Fitting a nanobody to a Xanthobacter head-tail adaptor protein

The surface this nanobody covers on the head-tail adaptor protein of Xanthobacter is mostly beta strand, with a short stretch of loop. Strands offer a binder two kinds of handhold: side chains to nestle against, and backbone groups that can form hydrogen bonds.

The target sequence: MSAIAALRQRLTHQTCVDLADGAGGTSHAFLSVEQMWGAVETVATEFGVSEERPRAAHGVRITVRAPHTIAPGDRLLLGARVFQVEAVTDADGRGRFSRCHCREEQP

The starting nanobody: EVQLLESGGGEVQPGGSLRLSCAASGFTISDYWTSWYRQAPGKQREWVSIINTDGGTNYAESVKGRFTISRDNAKNTLYLQMSSLRAEDTAVYYCARFPRDFGGYIVNDENAYWGQGTLVTVKP

This is the structural model for those sequences.
Amino acid sequence: MSAIAALRQRLTHQTCVDLADGAGGTSHAFLSVEQMWGAVETVATEFGVSEERPRAAHGVRITVRAPHTIAPGDRLLLGARVFQVEAVTDADGRGRFSRCHCREEQP
Amino acid sequence: EVQLLESGGGEVQPGGSLRLSCAASGFTISDYWTSWYRQAPGKQREWVSIINTDGGTNYAESVKGRFTISRDNAKNTLYLQMSSLRAEDTAVYYCARFPRDFGGYIVNDENAYWGQGTLVTVKP
């Protein structure tokens, strides 16, 4: 199982919580809930089109050991690098590892 | 200097209640998002509850309906009222102040200010 040997990067899992803002709207916080070892792999580079500058967004796969509470909409951090979790799938078909399908945000 | 001082921890029977306090100095507590976290022995620190500047609150699923976060602006103090306590609630409880979000409502724990903690023990 090469994924276990490659799980050397220290990740922080952040969950998104919603709070009322006192004006009938919602404010949001990303809160660190745990740290874990993982392996980060860049899959593809995509550019988001905007008015003045393309925004680079990277497709990233992150493998972590189960169990965990990572869900779509959450963030994974590696130092200053921020990964938005879009999907979580079974990496090994046996429930021991999960593959988080993410997009990396530029700082 | 920013300081956070937790108090109110102790031993309690299952089903009991405790009120934790976090006295803030060096800043006005209502100007910042503040929260409670806890860390059981041998476990990673886990988020418990949060209150924003407008008084909005949220809770981890494991404590919803049992814990209430609040603050007293006159005393510059954050509270956590805990009830229906269980053995799994045994932990050191920390309060935290988060920095203001750059460009919206993004909170980064890396720059949070933490207290030294207060121990809560729920007897088996």
């Amino acid at each position: 199982m090469s994924a276990i040997a490659a799980l050397r990067q220290r990740l922080t899992h952040q969950t998104c919580v919603d709070l009322a803002d006192g004006a009938g709207g919602t404010s949001h916080a990303f809160l660190s809930v745990e740290q874990m070892w993982g392996a980060v792999e860049t899959v593809a580079t995509e550019f988001g089109v905007s008015e003045e500058r393309p925004r680079a967004a990277h497709g990233v796969r992150i493998t972590v050991r189960a169990p965990h509470t990572i869900a779509p909409g959450d963030r994974l951090l590696l130092g200053a690098r921020v990964f938005q979790v879009e999907a979580v799938t079974d990496a090994d078909g046996r429930g021991r590892f999960s593959r988080c399908h993410c997009r990396e945000e530029q700082p | 200097e920013v300081q956070l001082l937790e108090s109110g921890g102790g031993e309690v029977q299952p089903g009991g209640s405790l009120r934790l306090s976090c006295a803030a100095s060096g800043f006005t507590i209502s100007d910042y998002w503040t929260s409670w976290y806890r860390q059981a022995p041998g476990k990673q620190r886990e988020w418990v509850s949060i209150i924003n500047t407008d008084g909005g609150t949220n809770y981890a699923e494991s404590v919803k309906g049992r814990f209430t976060i609040s603050r007293d602006n006159a005393k510059n103090t954050l509270y956590l009222q805990m009830s229906s306590l269980r053995a799994e609630d045994t932990a050191v409880y920390y309060c935290a102040r988060f920095p203001r979000d750059f460009g919206g409502y993004i909170v980064n724990d890396e720059n949070a200010y933490w207290g030294q903690g207060t121990l809560v023990t729920v007897k088996p």

Every structure and outcome here comes from computer prediction, and none is measured. Residues are numbered sequentially along each chain, without an antibody numbering scheme.

At the start, binder W33 in CDR1 and I50 and N52 in CDR2 gather around target L19, while binder W47, I50 and F98 meet target L31. The nanobody's CDR3 also reaches target S27, A29, F30 and S32. Each mutant is made from the best design so far, called the working design, and compared with it. All substitutions are in the binder.

1. Modeling suggests that, with W33R, I51T, F98M and I106L, the binder loses much of its affinity for the target. In the working design, W33 lies against target L19, S27, H28 and A29, and I51 in CDR2 grazes that same leucine. In CDR3, F98 and I106 rest on target L31 and F30, respectively. The mutant cannot be placed reliably, so its contacts are unknown. A charged arginine on a largely nonpolar patch is one plausible cause.

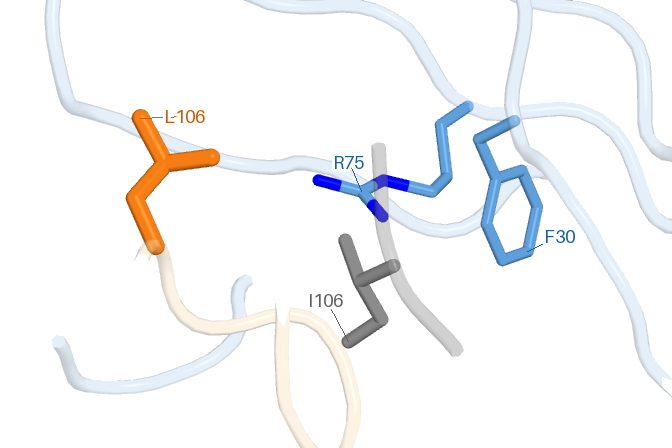
I106L near target F30 and R75, with the mutant overlaid on the earlier pose, the old side chain gray, the new one orange and target residues blue. Dashes in these pictures mark polar contacts in a single prediction; the text counts only contacts that most of the models share.

2. Here I50V, N52D and F98I sharply lower predicted binding. Binder I50 ordinarily bridges target L19 and L31, and binder N52 donates a hydrogen bond, most likely, to the backbone of target A20. No dependable complex emerges for the mutant. Valine and isoleucine may leave gaps around the target leucines, and aspartate lacks asparagine's donor group.

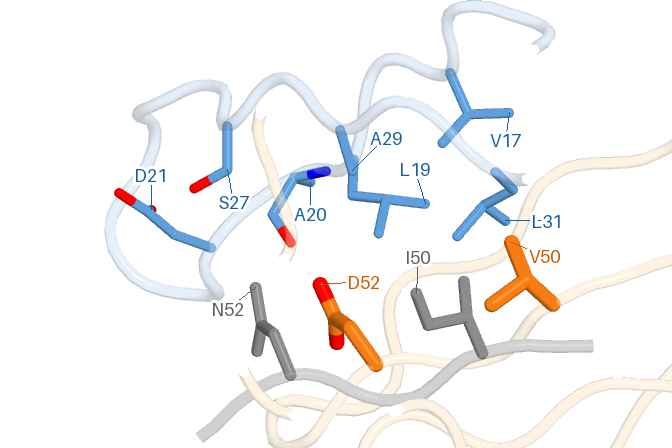
N52D and I50V among target residues including L19, A20 and L31.

3. Should N52V, F98V, I106P and V107T be adopted, the target is expected to be held far more weakly. The model finds no convincing arrangement, and chemistry offers several suspects. Valine at 52 cannot make the side-chain bond to target A20, and valine at 98 has less reach toward target L31. Proline constrains CDR3 just where I106 and V107 meet target F30 and A29.

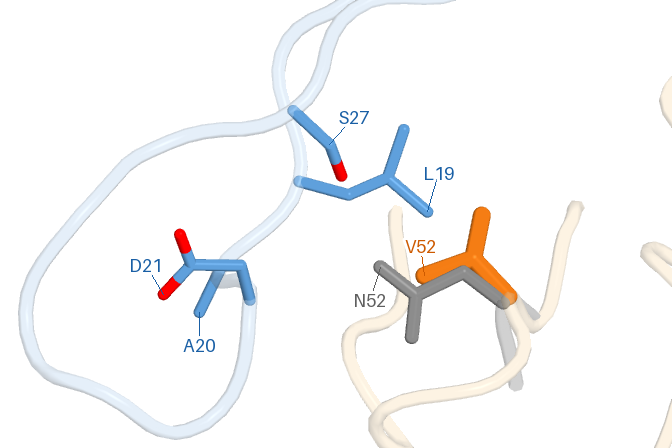
N52V overlaid on the earlier pose, beside target L19, A20, D21 and S27.

4. If you make W33Y and G56S in this binder, predicted binding goes down steeply. Tyrosine puts a smaller ring where tryptophan spans target L19 and S27 through A29. Serine adds a side chain at a CDR2 position that only skims target L19 and A20. Both changes look modest, and without a trustworthy structure the contacts cannot explain so large a loss.

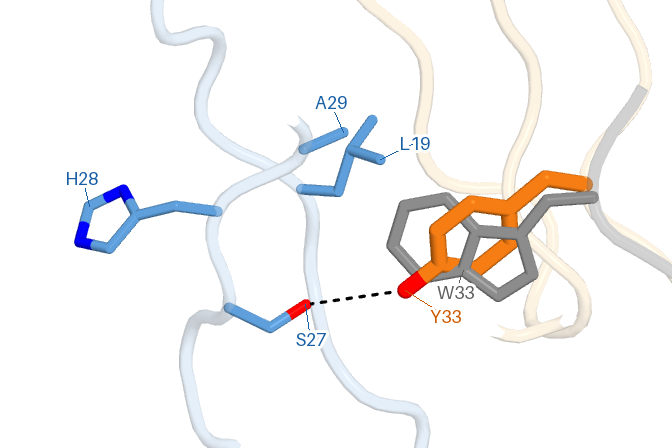
W33Y with target L19, S27, H28 and A29.

5. The modeled grip of the G56S and T57I mutant is much looser than before. Both original CDR2 residues sit at the fringe of the interface, brushing target L19, and the mutant's position is uncertain. With so little direct contact at stake, the pair may act by altering the loop's shape.

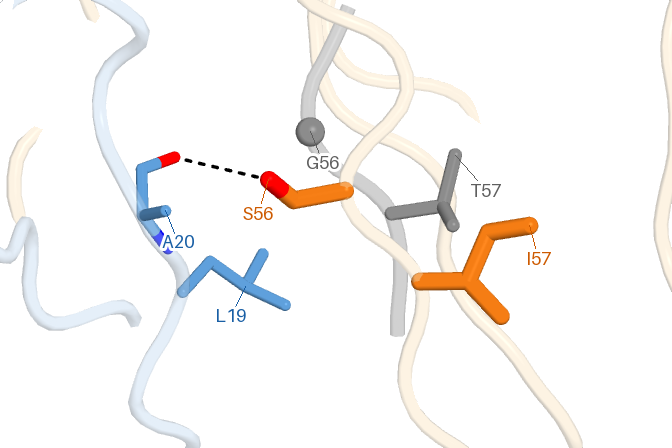
G56S and T57I beside target L19 and A20.

6. For W33Y with N108D, predicted binding deteriorates relative to the working design. The tyrosine keeps target L19 and hydrogen-bonds to target S27, but gives up tryptophan's contact with target H28 and A29. In CDR3, N108 only grazes target Q14, and D108 does little more, brushing target Q14 and S32. Nearby, binder I106 leaves target F30, and binder D109 loses its hydrogen bonds to target S32. The loss may therefore be spread over both loops.

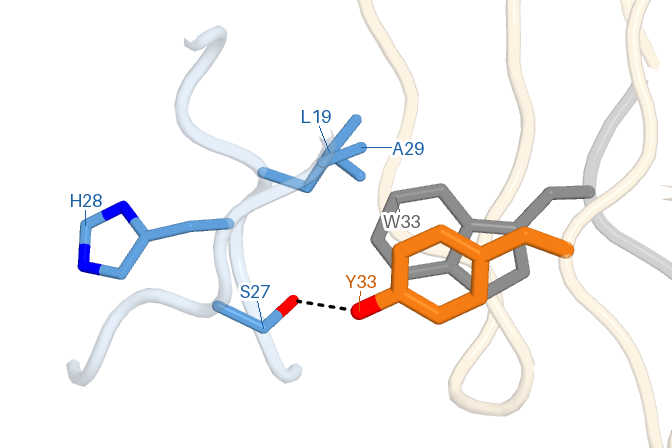
W33Y shown against target L19, S27, H28 and A29.

7. Modeling suggests that, upon N52M and T57W, the binder's affinity falls a long way. Methionine cannot reproduce asparagine's hydrogen bond to the backbone of target A20, and tryptophan adds considerable bulk where threonine just reaches target L19. Either could unsettle CDR2, but there is no reliable complex to check.

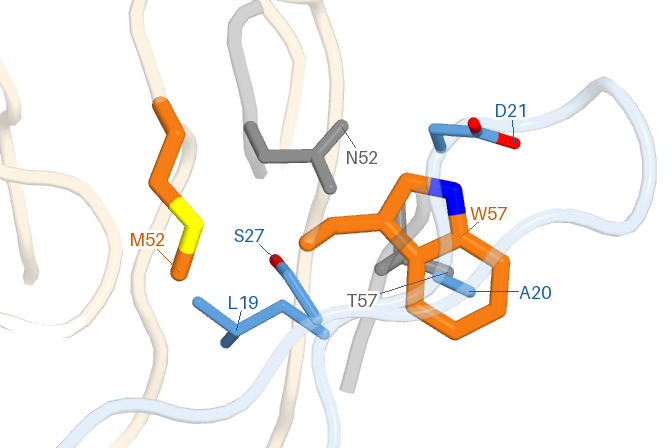
N52M and T57W near target L19, A20, D21 and S27.

8. Here I50F, I51F, N52Q and I106D greatly lower computed binding. Three consecutive CDR2 residues grow larger around target L19, which may crowd it, and a charge replaces the isoleucine lying against target F30. The model cannot settle on a placement, so these reasons are inferences. The starting nanobody remains the working design.

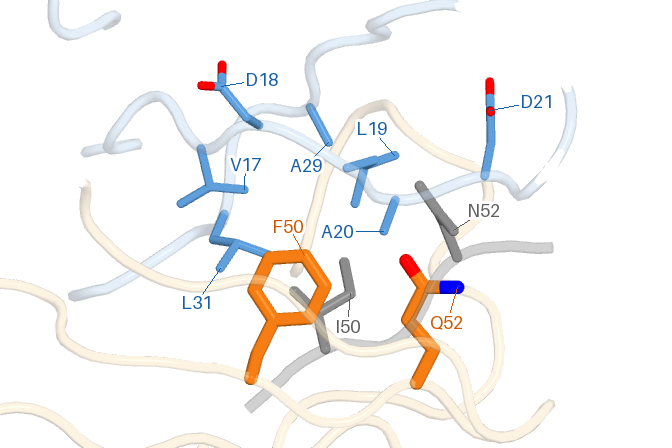
I50F and N52Q with target residues including V17, L19, A20 and L31.

9. Should G56S, Y105T, V107T and N108D be adopted, the target is predicted to be held more tightly. The nanobody shifts, and position 108 moves from the margin into the heart of the interface. D108 lies against target L31 and S32, pairs its backbone with that of target F30, and hydrogen-bonds to both the side chain and backbone of target S32. Position 105 trades target S27 for F30, T107 lets go of target A29, and S56 has no lasting contact. Binder W33 loses target H28 and A29, while framework residues E46 and W47 pick up target V33 and T15, respectively. The smaller residue at 105 may let CDR3 line up along the target strand. G56S and N108D have both appeared in losing mutants, so their company seems to matter. All four substitutions enter the working design.

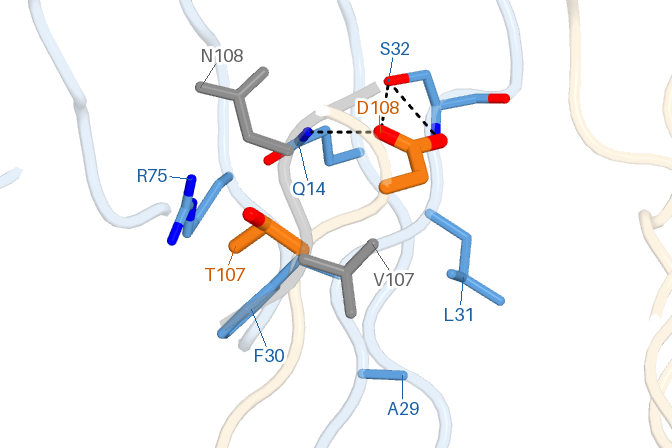
N108D and V107T with target Q14, A29 through S32, and R75.

10. If you make N52Y, T105Y, I106N and D108R in this binder, modeled binding goes down. In the working design, T105 rests on target F30, I106 pairs its backbone with target H28 and F30, and D108 holds target S32. None of their replacements keeps a steady contact. The nanobody docks differently, with Y52 bonding to the backbone of target V33, whereas N52 skims target L19 and A20. That new bond apparently cannot make up for releasing the strand.

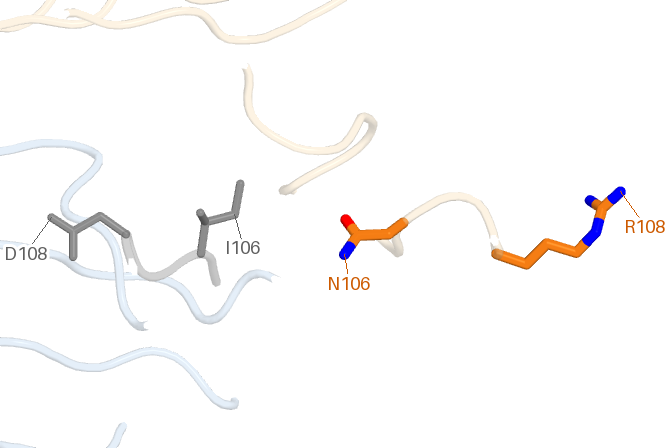
I106N and D108R with the old binder overlaid on the new pose, and no target residue near enough to draw.

11. With I50R, T105V and D108L, the predicted grip on the target is far looser than before. Arginine brings a charge to the position touching target L19, and leucine has no side-chain oxygen to offer target S32. Valine closely mimics threonine's shape beside target F30 and looks the mildest change, though no credible structure is available to apportion blame.

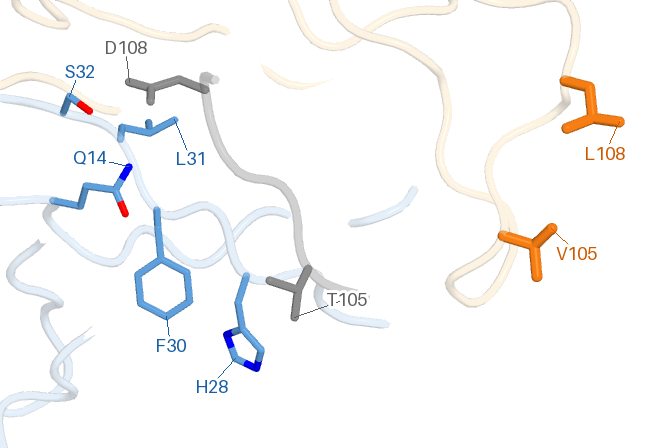
D108L and T105V overlaid on the earlier pose, near target Q14, H28, F30, L31 and S32.

12. For W33I with D108Y, computed binding deteriorates severely relative to the working design. Isoleucine removes the broad ring covering target L19 and S27. Tyrosine puts a bulky ring where the short aspartate fits against target F30, L31 and S32. The mutant's placement is unresolved, but it may be disturbing both patches at once.

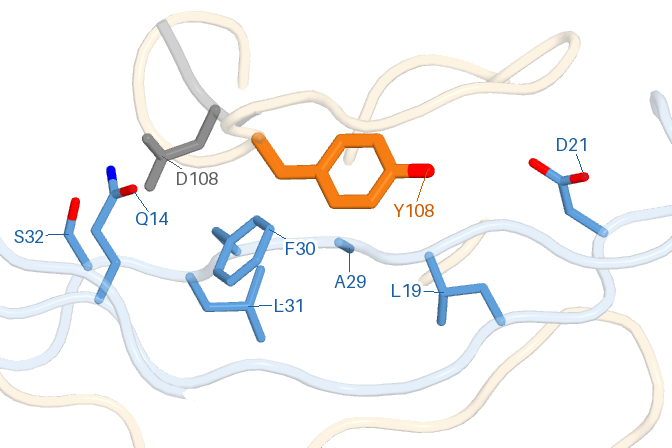
D108Y among target residues including Q14, F30, L31 and S32.

13. Modeling suggests that D101N, G104S, T105R and D108N together cost the binder a great deal of affinity. All four lie in CDR3, where D101 grazes target S27 and G104 makes a backbone hydrogen bond with target H28. Glycine permits backbone angles that serine disfavors, and the other three changes all make the loop more positive. Shape or charge could be responsible, and the model gives no firm structure to tell them apart.

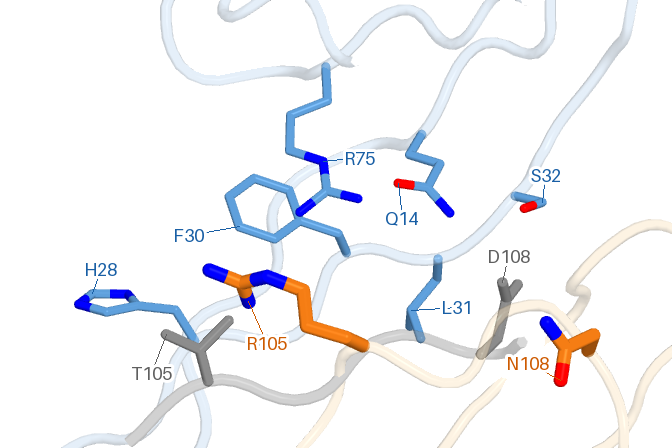
T105R and D108N overlaid on the earlier pose, with target residues including H28, F30, S32 and R75.

14. Here T105L and I106V lower predicted binding by a wide margin. The nanobody shifts and the neighbors exchange roles. L105 makes a backbone bond with target H28, while V106 leans on target F30 without isoleucine's backbone bonds. Binder G104 loses its bond to target H28, and binder W47 and E61 lose target V33 and T69, respectively. Even modest changes here seem able to disturb how CDR3 aligns with the strand.

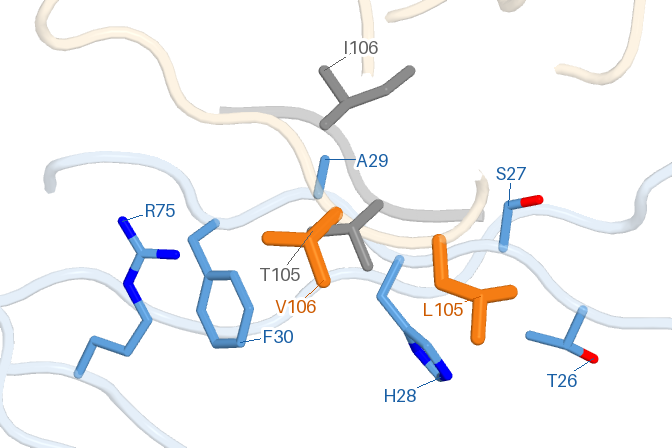
I106V and T105L alongside target T26 through F30 and R75.

15. Should D101R and E110D be adopted, the target is expected to be held much more weakly. Of these CDR3 residues, D101 hardly reaches target S27 and E110 has no consistent target contact, so direct contacts do not explain the result. The mutant cannot be docked with confidence. An indirect effect on the loop, perhaps from the charge reversal, is possible.

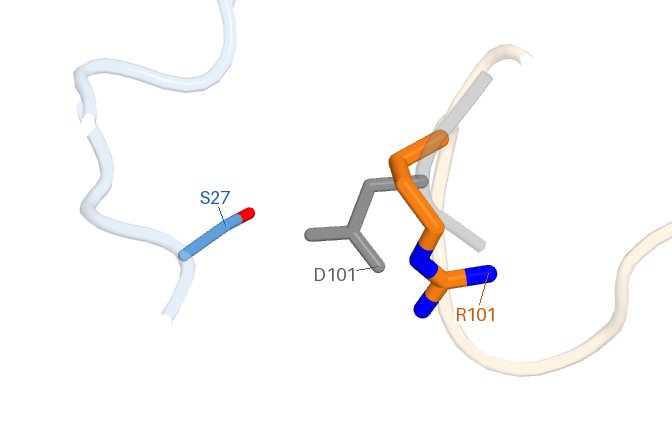
D101R overlaid on the earlier pose, beside target S27.

16. If you make W33Y and T34M in this binder, predicted binding goes up. Y33 stays against target L19 and trades tryptophan's contact with target S27 for a hydrogen bond to the backbone of target A20. Binder F102 also gains contact with target D21. Position 34 in CDR1 has no steady target contact before or after, though methionine could contribute indirectly. W33Y belongs to two losing mutants of the starting design, so the shifted pose or its new neighbor may be what suits the tyrosine here. Both substitutions are carried forward.

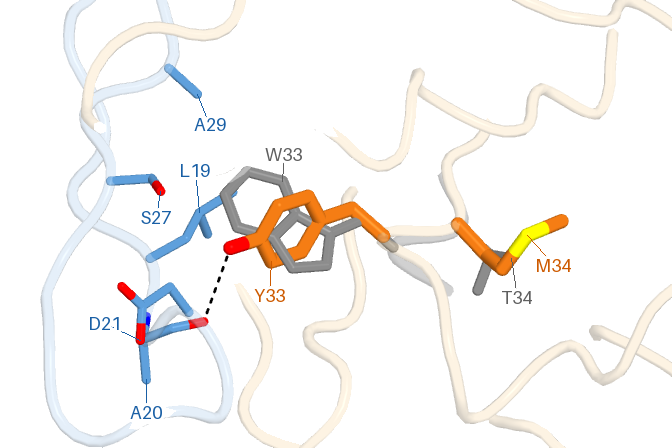
W33Y and T34M with target L19, A20, D21, S27 and A29.

17. The Y33I, T53S, R100T and T105R mutant has a far looser modeled grip than the working design. Isoleucine lacks both the ring that meets target L19 and the hydroxyl available to target A20, while arginine replaces a compact residue against target F30. T53 in CDR2 and R100 in CDR3 make no regular target contact. Positions 33 and 105 are thus the likelier culprits, although no clear complex confirms it.

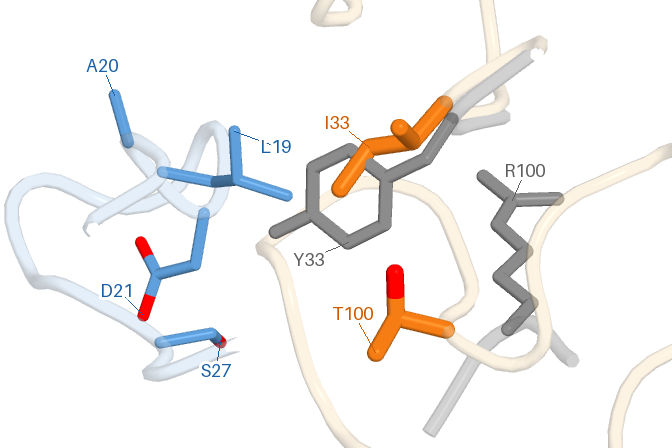
Y33I and R100T overlaid on the earlier pose, near target L19, A20, D21 and S27.

18. For S30G, D54A and N111I, predicted binding improves relative to the working design. Position 30 in CDR1 and position 111 in CDR3 have no stable target contact in either form. In CDR2, D54 grazes target A20, and A54 lightly touches target A20, D21 and G22. Removing a negative charge near target D21 may let CDR2 settle closer, though no mutant isolates that change. Binder N52 and S56 gain contact with target L19, and binder I50 with target L31. In exchange, binder F102 leaves target D21, and binder G104 and I106 lose their backbone bonds to target H28. All three substitutions are kept.

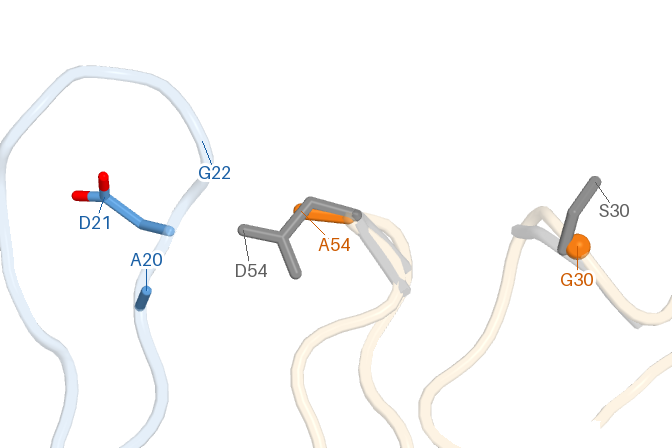
D54A and S30G with the old binder overlaid on the new pose, showing target A20, D21 and G22.

The best design overall is mutant 18, which carries S30G, W33Y, T34M, D54A, G56S, Y105T, V107T, N108D and N111I. It is predicted to bind far better than the starting nanobody, with moderate confidence in the modeled interface.

Its sequence: EVQLLESGGGEVQPGGSLRLSCAASGFTIGDYYMSWYRQAPGKQREWVSIINTAGSTNYAESVKGRFTISRDNAKNTLYLQMSSLRAEDTAVYYCARFPRDFGGTITDDEIAYWGQGTLVTVKP

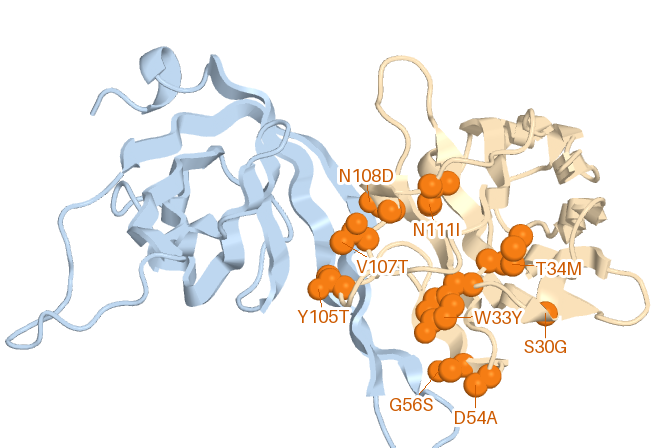
The whole final complex, with the target pale blue, the binder pale orange and side chains that differ from the start as orange spheres.

The predictions favor a binder that covers the target's two leucines, L19 and L31, and hydrogen-bonds to the backbone nearby. Binder Y33, I50 and F98 supply the aromatic and nonpolar cover. Small polar residues in CDR2 supply the bonds, N52 and S56 to target A20 and N58 to target D18, with a neutral A54 beside the target's loop. The framework takes part too: W47 spreads across target T15, V17, L31 and V33 and pairs its backbone with target S32, while binder Q44 and E46 meet target Q35 and V33.

In CDR3, the models favor a compact threonine at 105 against target F30, and isoleucine at 106 resting on target A29 and bonding to the backbone of target F30. With those neighbors, a short aspartate at 108 continues the backbone pairing and hydrogen-bonds to target Q14 and S32.

The predictions disfavor mutants that remove the aromatic ring at binder position 33 or 98, put arginine against target L19 or F30, or replace binder I50, N52, I106 or an engaged D108. These changes always come with others, so each warning describes a pattern and does not prove a single cause. Taken together, they point to close nonpolar packing over the target's leucines, short polar side chains around them, and a CDR3 that can lie along the strand.